The binder covered a patch of helices and connecting loops on a tetratricopeptide repeat protein from Planctomycetota, where hydrophobic side chains lay between basic residues and acidic loops. The binder was a 116-residue nanobody, and both chains are numbered sequentially, without an antibody numbering scheme. All structures and binding outcomes here were computed, and none was measured.

Target: MPTRREKLEEMLKSSPDDPFLHYGIAMEDRTEGDLAAAADGLRKVIGLDGDYVAAYFHLGQVLAERGDAGAARQILQEGIGVAGRTGDAHAEGEMREFLETLGE

Starting nanobody: QVQLQESGGGLVQPGGSLRLSCAASGDVSSIESMGWYRQSPGKQRELVATIAVGSGKDHVYSVKGRFTISRENAKNAWYLQMNSLKPEDTGVYYCHAILSDYSESWGQGTQVTVSS

Predicted complex (target, then binder):
């Protein structure tokens, strides 16, 4: 039985620029504890689609878990701006709440 | 499990428009990505457009600006609006879903033929 990662990687062969597939792989990396790979993958998602609001939130979480609170705050602030421009009040609220837990 | 059925294909003149529909049944709440692929004669199946379901707004991706994907809120249907059709758009169009366990569901395909 192929793993979730193996399914996503197979789909990427025919759809290499689908942000959802890159996002899914990054979330698998996060679940497996590979926070560096997760961060790289989430940056790739943002590079493919700068309006992919969920990727900003999860990248902020991953960076904070890695102890990089400065980078986490920066990406969350950027994501809040994107959520505002795209009208995603739910994601905007989630990121503001998380940003407050990081202090400052 | 999710079952998918396409409709709306047919013969259209160059420059024309078609709207493809995908009806989904079964465990539609488990769908995380809704999409359209196509297979032209002699070529491999290729991505046309997707909607990734978001916690707030969806994330829409389309390979061609002439094609627009949209969906019903209940995830039981999604659509491909195809404008300014060209003969190169001829092929079989498949609706596609990715579920929360990353399994895939495919429709049987609907033929689109762009010819004068």

In the starting model, E32 and S33 of CDR1, A52 of CDR2, and I98 and Y102 of CDR3 gathered around target F20. CDR3 also met target R4, K7, L8 and M11, while CDR2 reached the loop at target D88. Framework residues took part too, with binder Y37 hydrogen-bonding to target S15. This design was the first incumbent, the best so far, on which each round's replacements were made and against which they were judged.

Round 1 tried S55D in CDR2, and its predicted effect on binding was strongly unfavorable. The serine had only grazed target H90, yet with aspartate the nanobody could not be placed reliably. A new negative charge near target E94 may have been repelled.

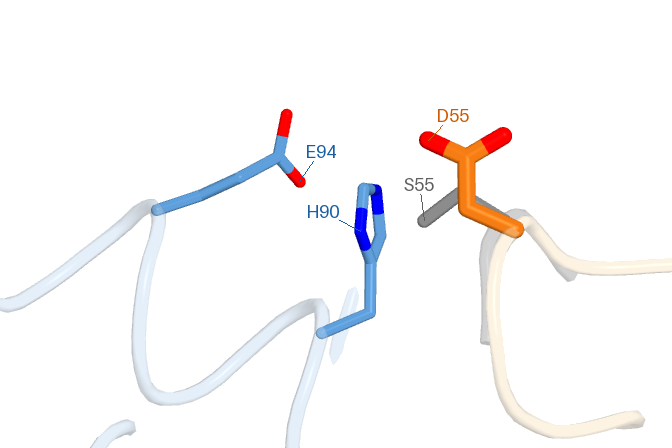
S55D laid onto the earlier pose near target H90 and E94, with the old side chain gray, the new one orange and target residues blue. Throughout, dashed lines are the polar contacts of just the one model drawn; the text goes by what most predictions agree on, which may be fewer bonds.

Round 2 made G56S+K57R+S103D, and the binder was expected to bind more tightly. In CDR2, G56 had hardly reached target D88, whereas S56 lay against it and formed a hydrogen bond. R57 rested on target T86, giving up the lysine's contacts with G87 and D88. In CDR3, D103 turned a marginal contact with target K7 into a salt bridge, and elsewhere binder T50 settled against target D18. Both new polar interactions were plausible contributors, but no replacement was tested alone. All three were carried forward in the new incumbent.

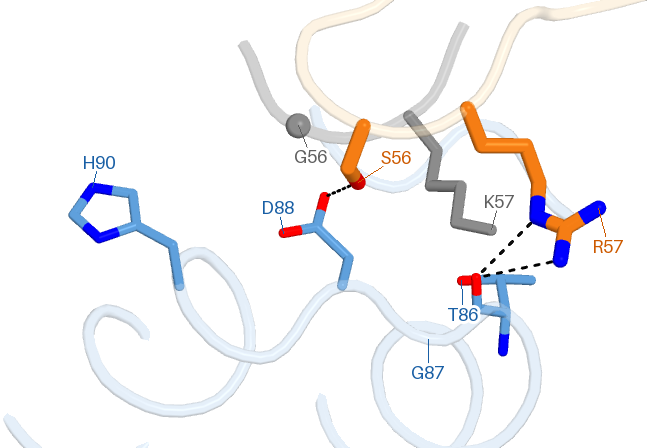
G56S and K57R beside target T86, G87, D88 and H90.

Round 3, comment on S55T+D101E+Y102K: seemed to hurt predicted binding badly. Binder S55 had no stable partner, but the backbone of D101 had hydrogen-bonded to target K7, and Y102 had lain against target R4, K7, L8 and F20. The variant gave no trustworthy pose. Trading that ring for a positive charge beside two basic residues was a likely cost, though it could not be separated from the other replacements.

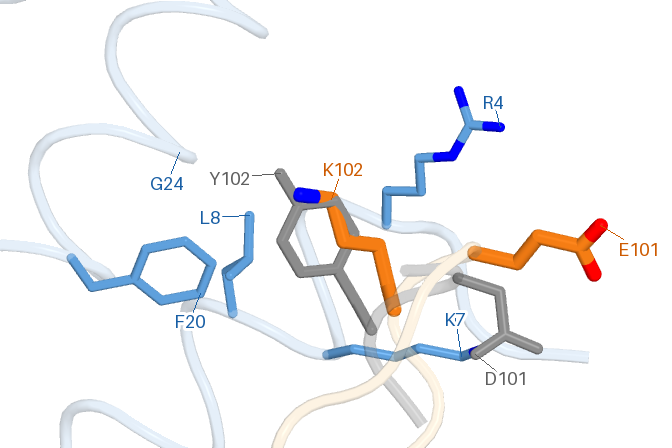
D101E and Y102K laid onto the earlier pose, with target R4, K7, L8 and F20.

Round 4 tested S33V in CDR1, and its computed effect on binding was very unfavorable. The serine had touched target F20, and with valine no convincing complex formed. A hydrophobic side chain might seem suited to a phenylalanine neighbor, but the branched valine may have fitted poorly, or the hydroxyl may have been missed.

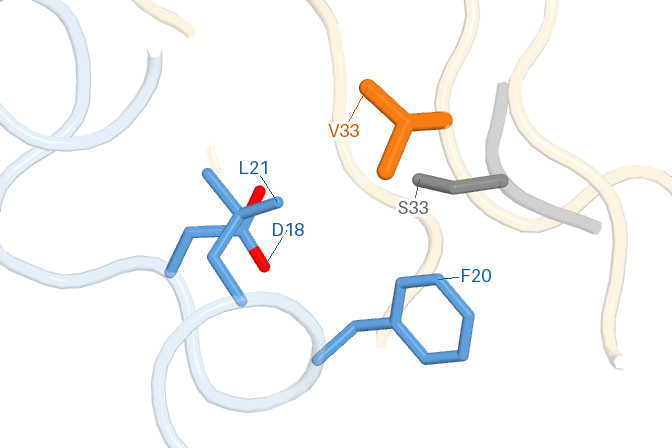
S33V with target D18, F20 and L21.

With E104M in round 5, the binder was expected to bind much less tightly. This CDR3 position leaned on target M11 both before and after. The losses lay elsewhere, as binder T50 left target D18 and binder Y61 left target D17. Pairing one methionine with another apparently offered nothing to offset the loosened hold on that loop.

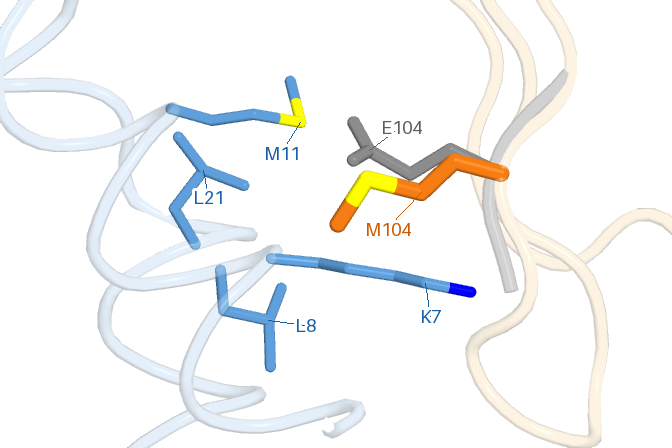
E104M near target K7, L8, M11 and L21, with the old binder laid onto the new pose.

The comment on round 6, Y102F, was that it seemed to harm modelled binding severely. The tyrosine had sat among target R4, K7, L8 and F20, and the phenylalanine variant had no dependable placement. Only the hydroxyl had been removed, which suggested that the ring's polar tip mattered, although no hydrogen bond from it had been identified.

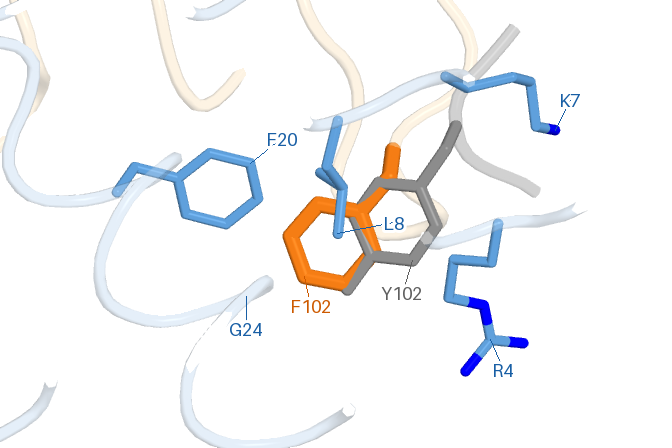
Y102F among target R4, K7, L8, F20 and G24.

Round 7 combined S56G+R57K+E104R, and the predicted effect on binding was roughly null. The two CDR2 reversions removed the serine's hydrogen bond to target D88 and restored the lysine's contacts with G87 and D88. Binder R104 still lay against target M11, while binder T50 lost target D18. Of the round 2 replacements only D103 remained, hinting that its salt bridge had supplied the gain, though E104R could have masked a loss. The incumbent was kept.

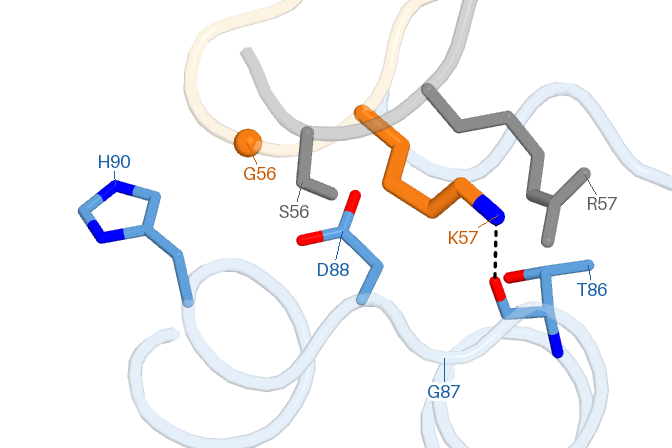
S56G and R57K beside target T86, G87, D88 and H90.

With R57K+D101H+D103S in round 8, binding was expected to be far weaker. Binder R57 had touched target T86, and both aspartates had engaged target K7, D101 through its backbone and D103 through its charge. No reliable pose remained. Stripping two acids from the loop facing a basic helix was a reasonable explanation, but the individual costs were unresolved.

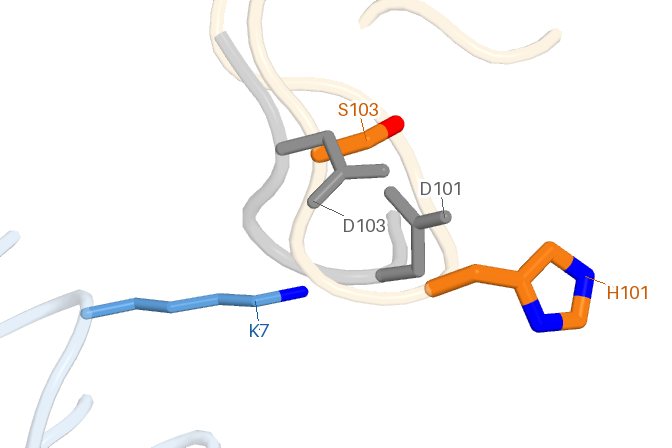
D101H and D103S laid onto the earlier pose beside target K7.

Round 9, comment on E104L: seemed very damaging to predicted binding. The glutamate had rested against target M11, and with leucine the complex could not be modelled with confidence. Both hydrophobic replacements here had now fared badly, whereas arginine had been tolerated in combination. The position may prefer a long side chain whose charged end can face water.

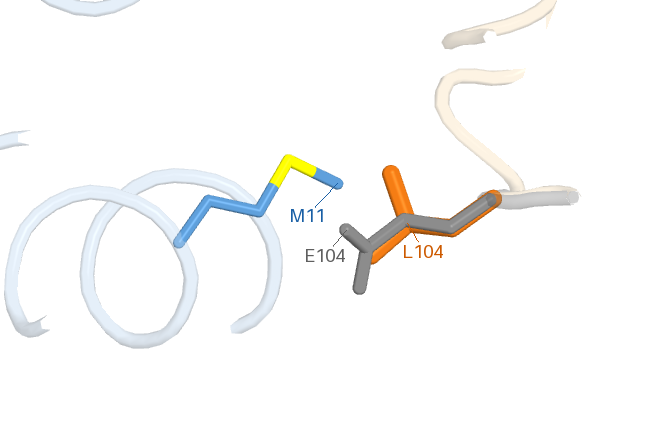
E104L laid onto the earlier pose beside target M11.

Round 10 brought S33N+Y102V+D103N, with a sharply unfavorable effect on computed binding. Binder N33 still met target F20. V102 kept target R4, K7 and L8 and added M11, but no longer reached F20, and the neutral N103 merely brushed K7 where the salt bridge had been. The nanobody shifted, pulling its T50 and Y61 off target D18 and D17. Losing the ring and losing the charge could each have contributed.

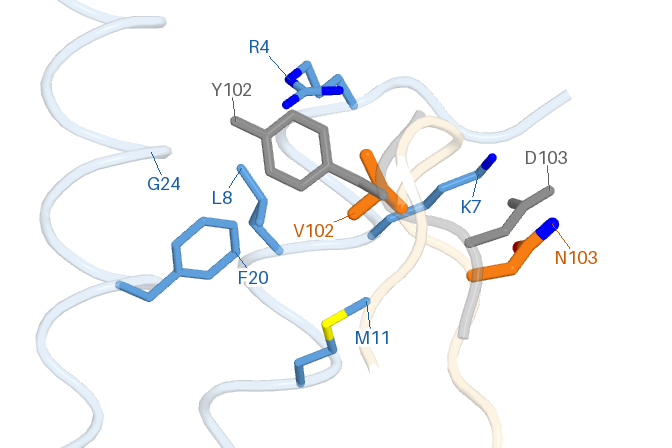
Y102V and D103N with target R4, K7, L8, M11 and F20.

With Y102R in round 11, the binder was expected to hold much more weakly. The tyrosine's contacts with target R4, K7, L8 and F20 gave way to an uncertain pose. Arginine was long enough to span the site, but it lacked the phenol ring and presumably brought positive charge too close to R4 and K7.

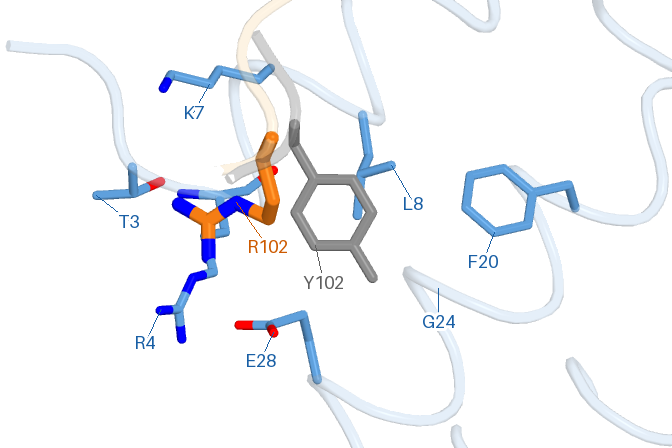
Y102R laid onto the earlier pose among target R4, K7, L8, F20 and E28.

The note on round 12, T50Y in CDR2, was that it seemed to hurt predicted binding greatly. Threonine had fitted against target D18, and the tyrosine variant found no credible placement. The much larger side chain probably had too little room against that loop.

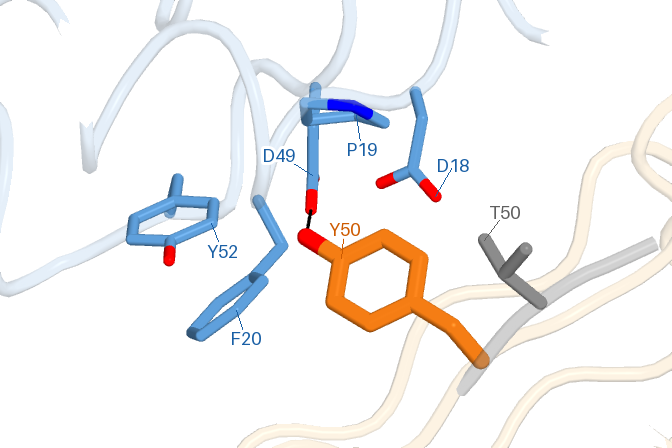
T50Y with target D18, P19, F20, D49 and Y52.

Round 13 tried A52S in CDR2, and its predicted effect on binding was favorable. The alanine had touched target F20, while the serine lay against target Y52 and hydrogen-bonded to it. The nanobody shifted, so that binder G54 made backbone-to-backbone hydrogen bonds with target V53 and A54, and binder S55 bonded to target D49. In exchange, binder S56 lost its bond to target D88, and framework H59 and Y61 left target Y52 and D17. One added hydroxyl appeared to have reseated CDR2 in a richer polar network. A52S was carried forward in the new incumbent.

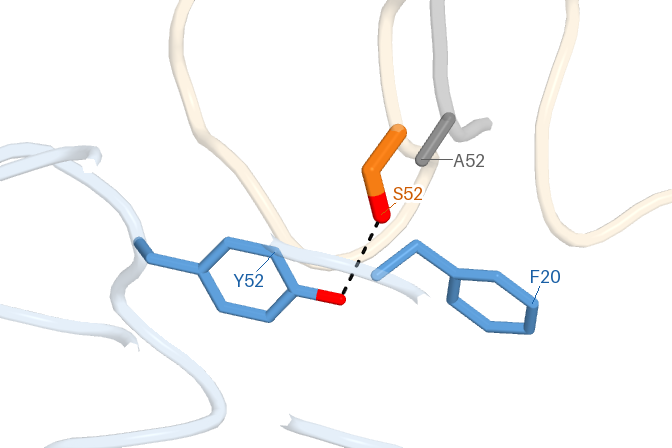
Binder A52S with target F20 and Y52.

With S52Y+S55R+Y102M in round 14, the binder was expected to bind far less tightly. Binder S52 and S55 had hydrogen-bonded to target Y52 and D49, and binder Y102 had by now added target G24 to its neighbors. The variant had no well-defined pose. Bulky residues in the CDR2 network and removal of the CDR3 ring disturbed two parts of the interface at once, so blame could not be assigned.

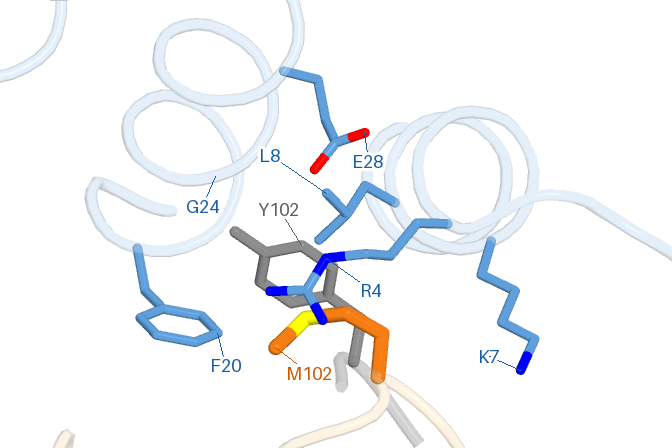
Y102M among target R4, K7, L8, F20, G24 and E28.

Round 15, comment on E32R in CDR1: seemed to weaken modelled binding a great deal. Arginine touched target F20 as the glutamate had, but the surroundings rearranged. Binder S33 left F20, binder Y37 lost its bond to target S15, and binder S52 switched its hydrogen bond from target Y52 to D18. New framework contacts, L47 with target S14 and H59 with target P19, apparently did not compensate.

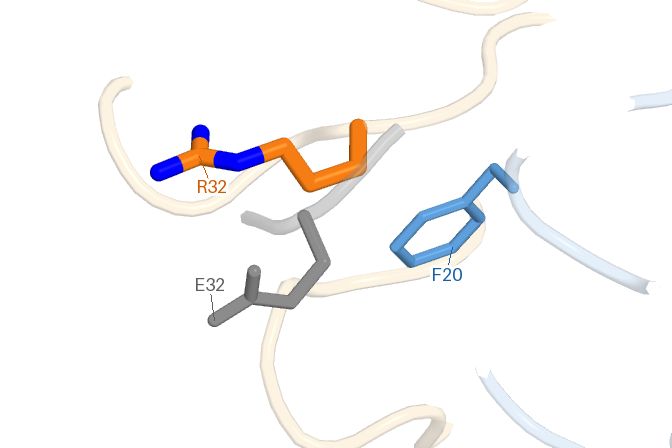
E32R beside target F20.

Round 16 tested S55L, and its computed effect on binding was heavily unfavorable. The serine had bonded to target D49 and rested on target Y52, while leucine, with no hydroxyl to offer, found no lasting partner. The pose moved, separating binder S52 from target Y52 and breaking the backbone bond from binder G54 to target V53. Binder S56 and R57 bonded to target D88 and T86 instead, and binder L47 met target D18. This resembled the earlier arrangement, suggesting that S55 helped hold CDR2 in its new seat.

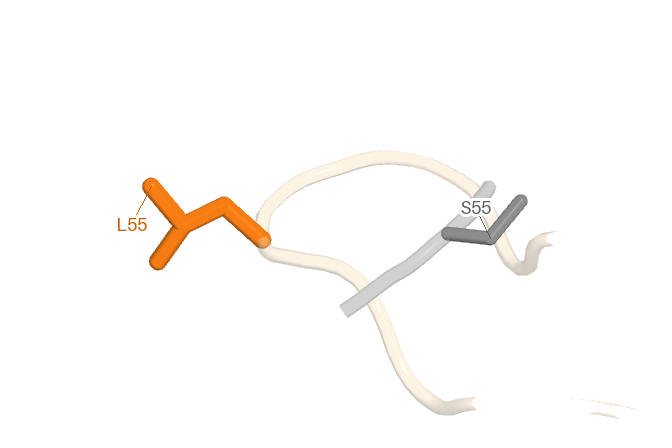
S55L with the old binder laid onto the new pose and no target residue near enough to draw.

With I98L in round 17, much looser binding was expected. Both isomers contacted target M11 and F20 from CDR3, yet the nanobody moved. Binder S33 left target F20, and binder Y37 and S52 lost their bonds to target S15 and Y52. Binder L47, S52 and S56 made new contacts with target S14, D18 and D51, respectively. The branching of isoleucine may have set the angle at which the rest of the surface met the target.

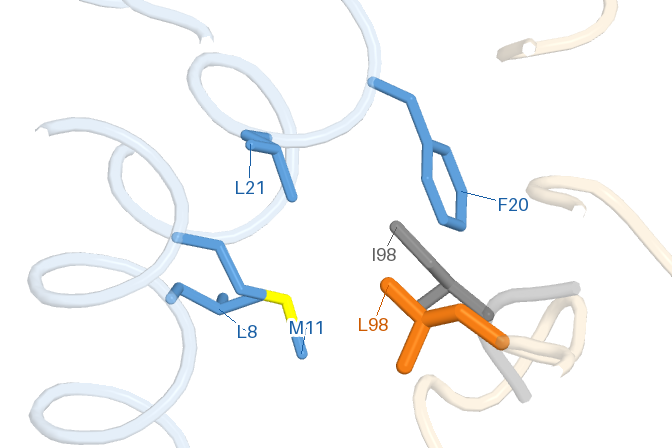
I98L with target L8, M11, F20 and L21.

The comment on round 18, I98L+S100R+Y102V, was that it seemed to set predicted binding far back. Binder I98 and Y102 had both lain against target F20, S100 had only skimmed target R4, and the variant could not be positioned with any certainty. I98L had already been costly alone. An arginine near target R4 and the loss of the tyrosine may have added to that cost.

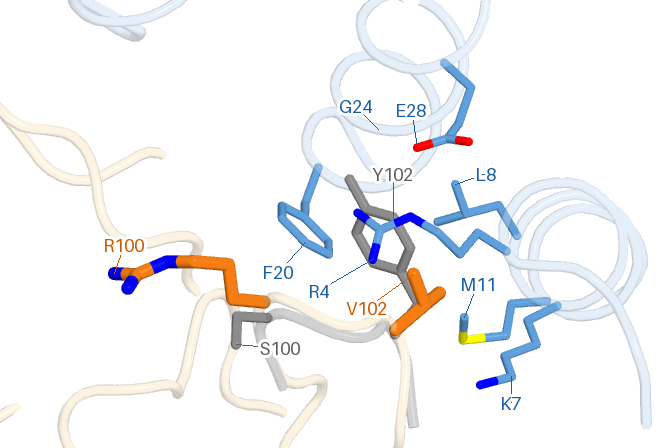
S100R and Y102V laid onto the earlier pose near target R4, K7, L8, M11 and F20.

Round 19 made S33D+G54D+S56L, and the predicted effect on binding was strongly unfavorable. Binder S33 had touched target F20, G54 had paired with the backbone of target V53 and A54, and S56 had hydrogen-bonded to target D51 and T86 while lying against V53. No reliable complex emerged. The close backbone pairing may have needed glycine, leucine could not replace the serine's side-chain bonds, and a charge may have sat poorly beside F20, but none of these effects was isolated.

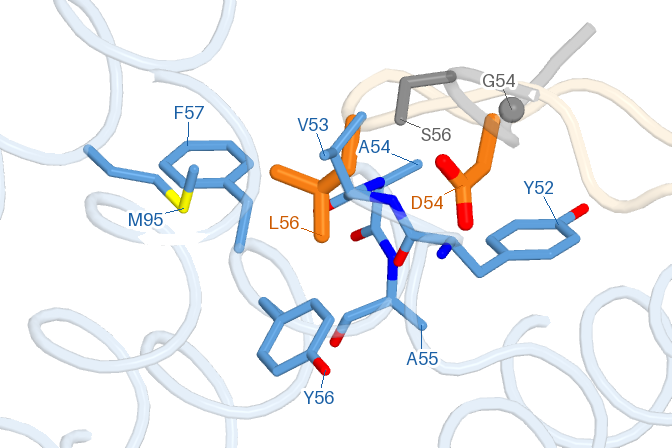
G54D and S56L laid onto the earlier pose near target Y52, V53, A54, Y56 and F57.

The best design overall was the incumbent from round 13, carrying A52S+G56S+K57R+S103D. It was predicted to bind far better than the start, and its interface was modelled with confidence. In its pose, binder R57 formed salt bridges with target D49 and D51.

Final nanobody: QVQLQESGGGLVQPGGSLRLSCAASGDVSSIESMGWYRQSPGKQRELVATISVGSSRDHVYSVKGRFTISRENAKNAWYLQMNSLKPEDTGVYYCHAILSDYDESWGQGTQVTVSS

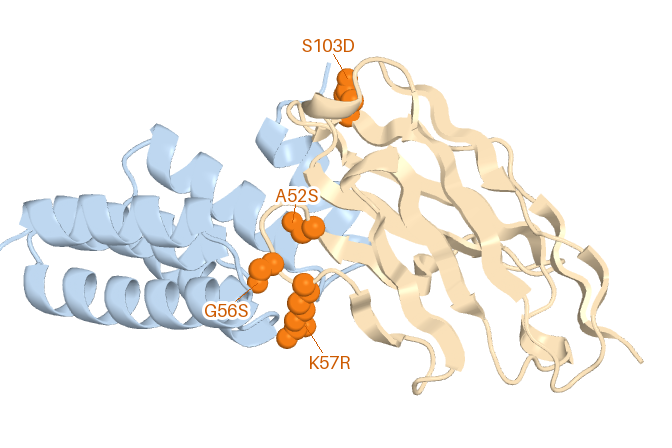
The whole final complex, with the target pale blue, the binder pale orange and the side chains that differ from the start as orange spheres.

The predictions favored a binder that held two neighboring areas of this target. Around target M11 and F20 they preferred an exact fit, with isoleucine at binder position 98, tyrosine with its hydroxyl at 102, a small serine at 33 and glutamate at 32, supported by the bond from framework Y37 to target S15. Along the basic helix they favored aspartates at binder 101 and 103, the latter paired with target K7, although these were only ever changed in combination. Binder position 104 did best with a long, charged side chain.

Along target D49 to A54, the predictions favored a compact, polar CDR2, with threonine at 50, serines at 52, 55 and 56, glycine at 54 for backbone pairing, and arginine at 57 facing the target's aspartates. They argued against bulk at binder 50 and 55, hydrophobic residues at 33 and 104, and positive charge at 32 and 102. Even the conservative I98L and Y102F carried large predicted costs, so chemical similarity was a poor guide to what the surface around target F20 would accept.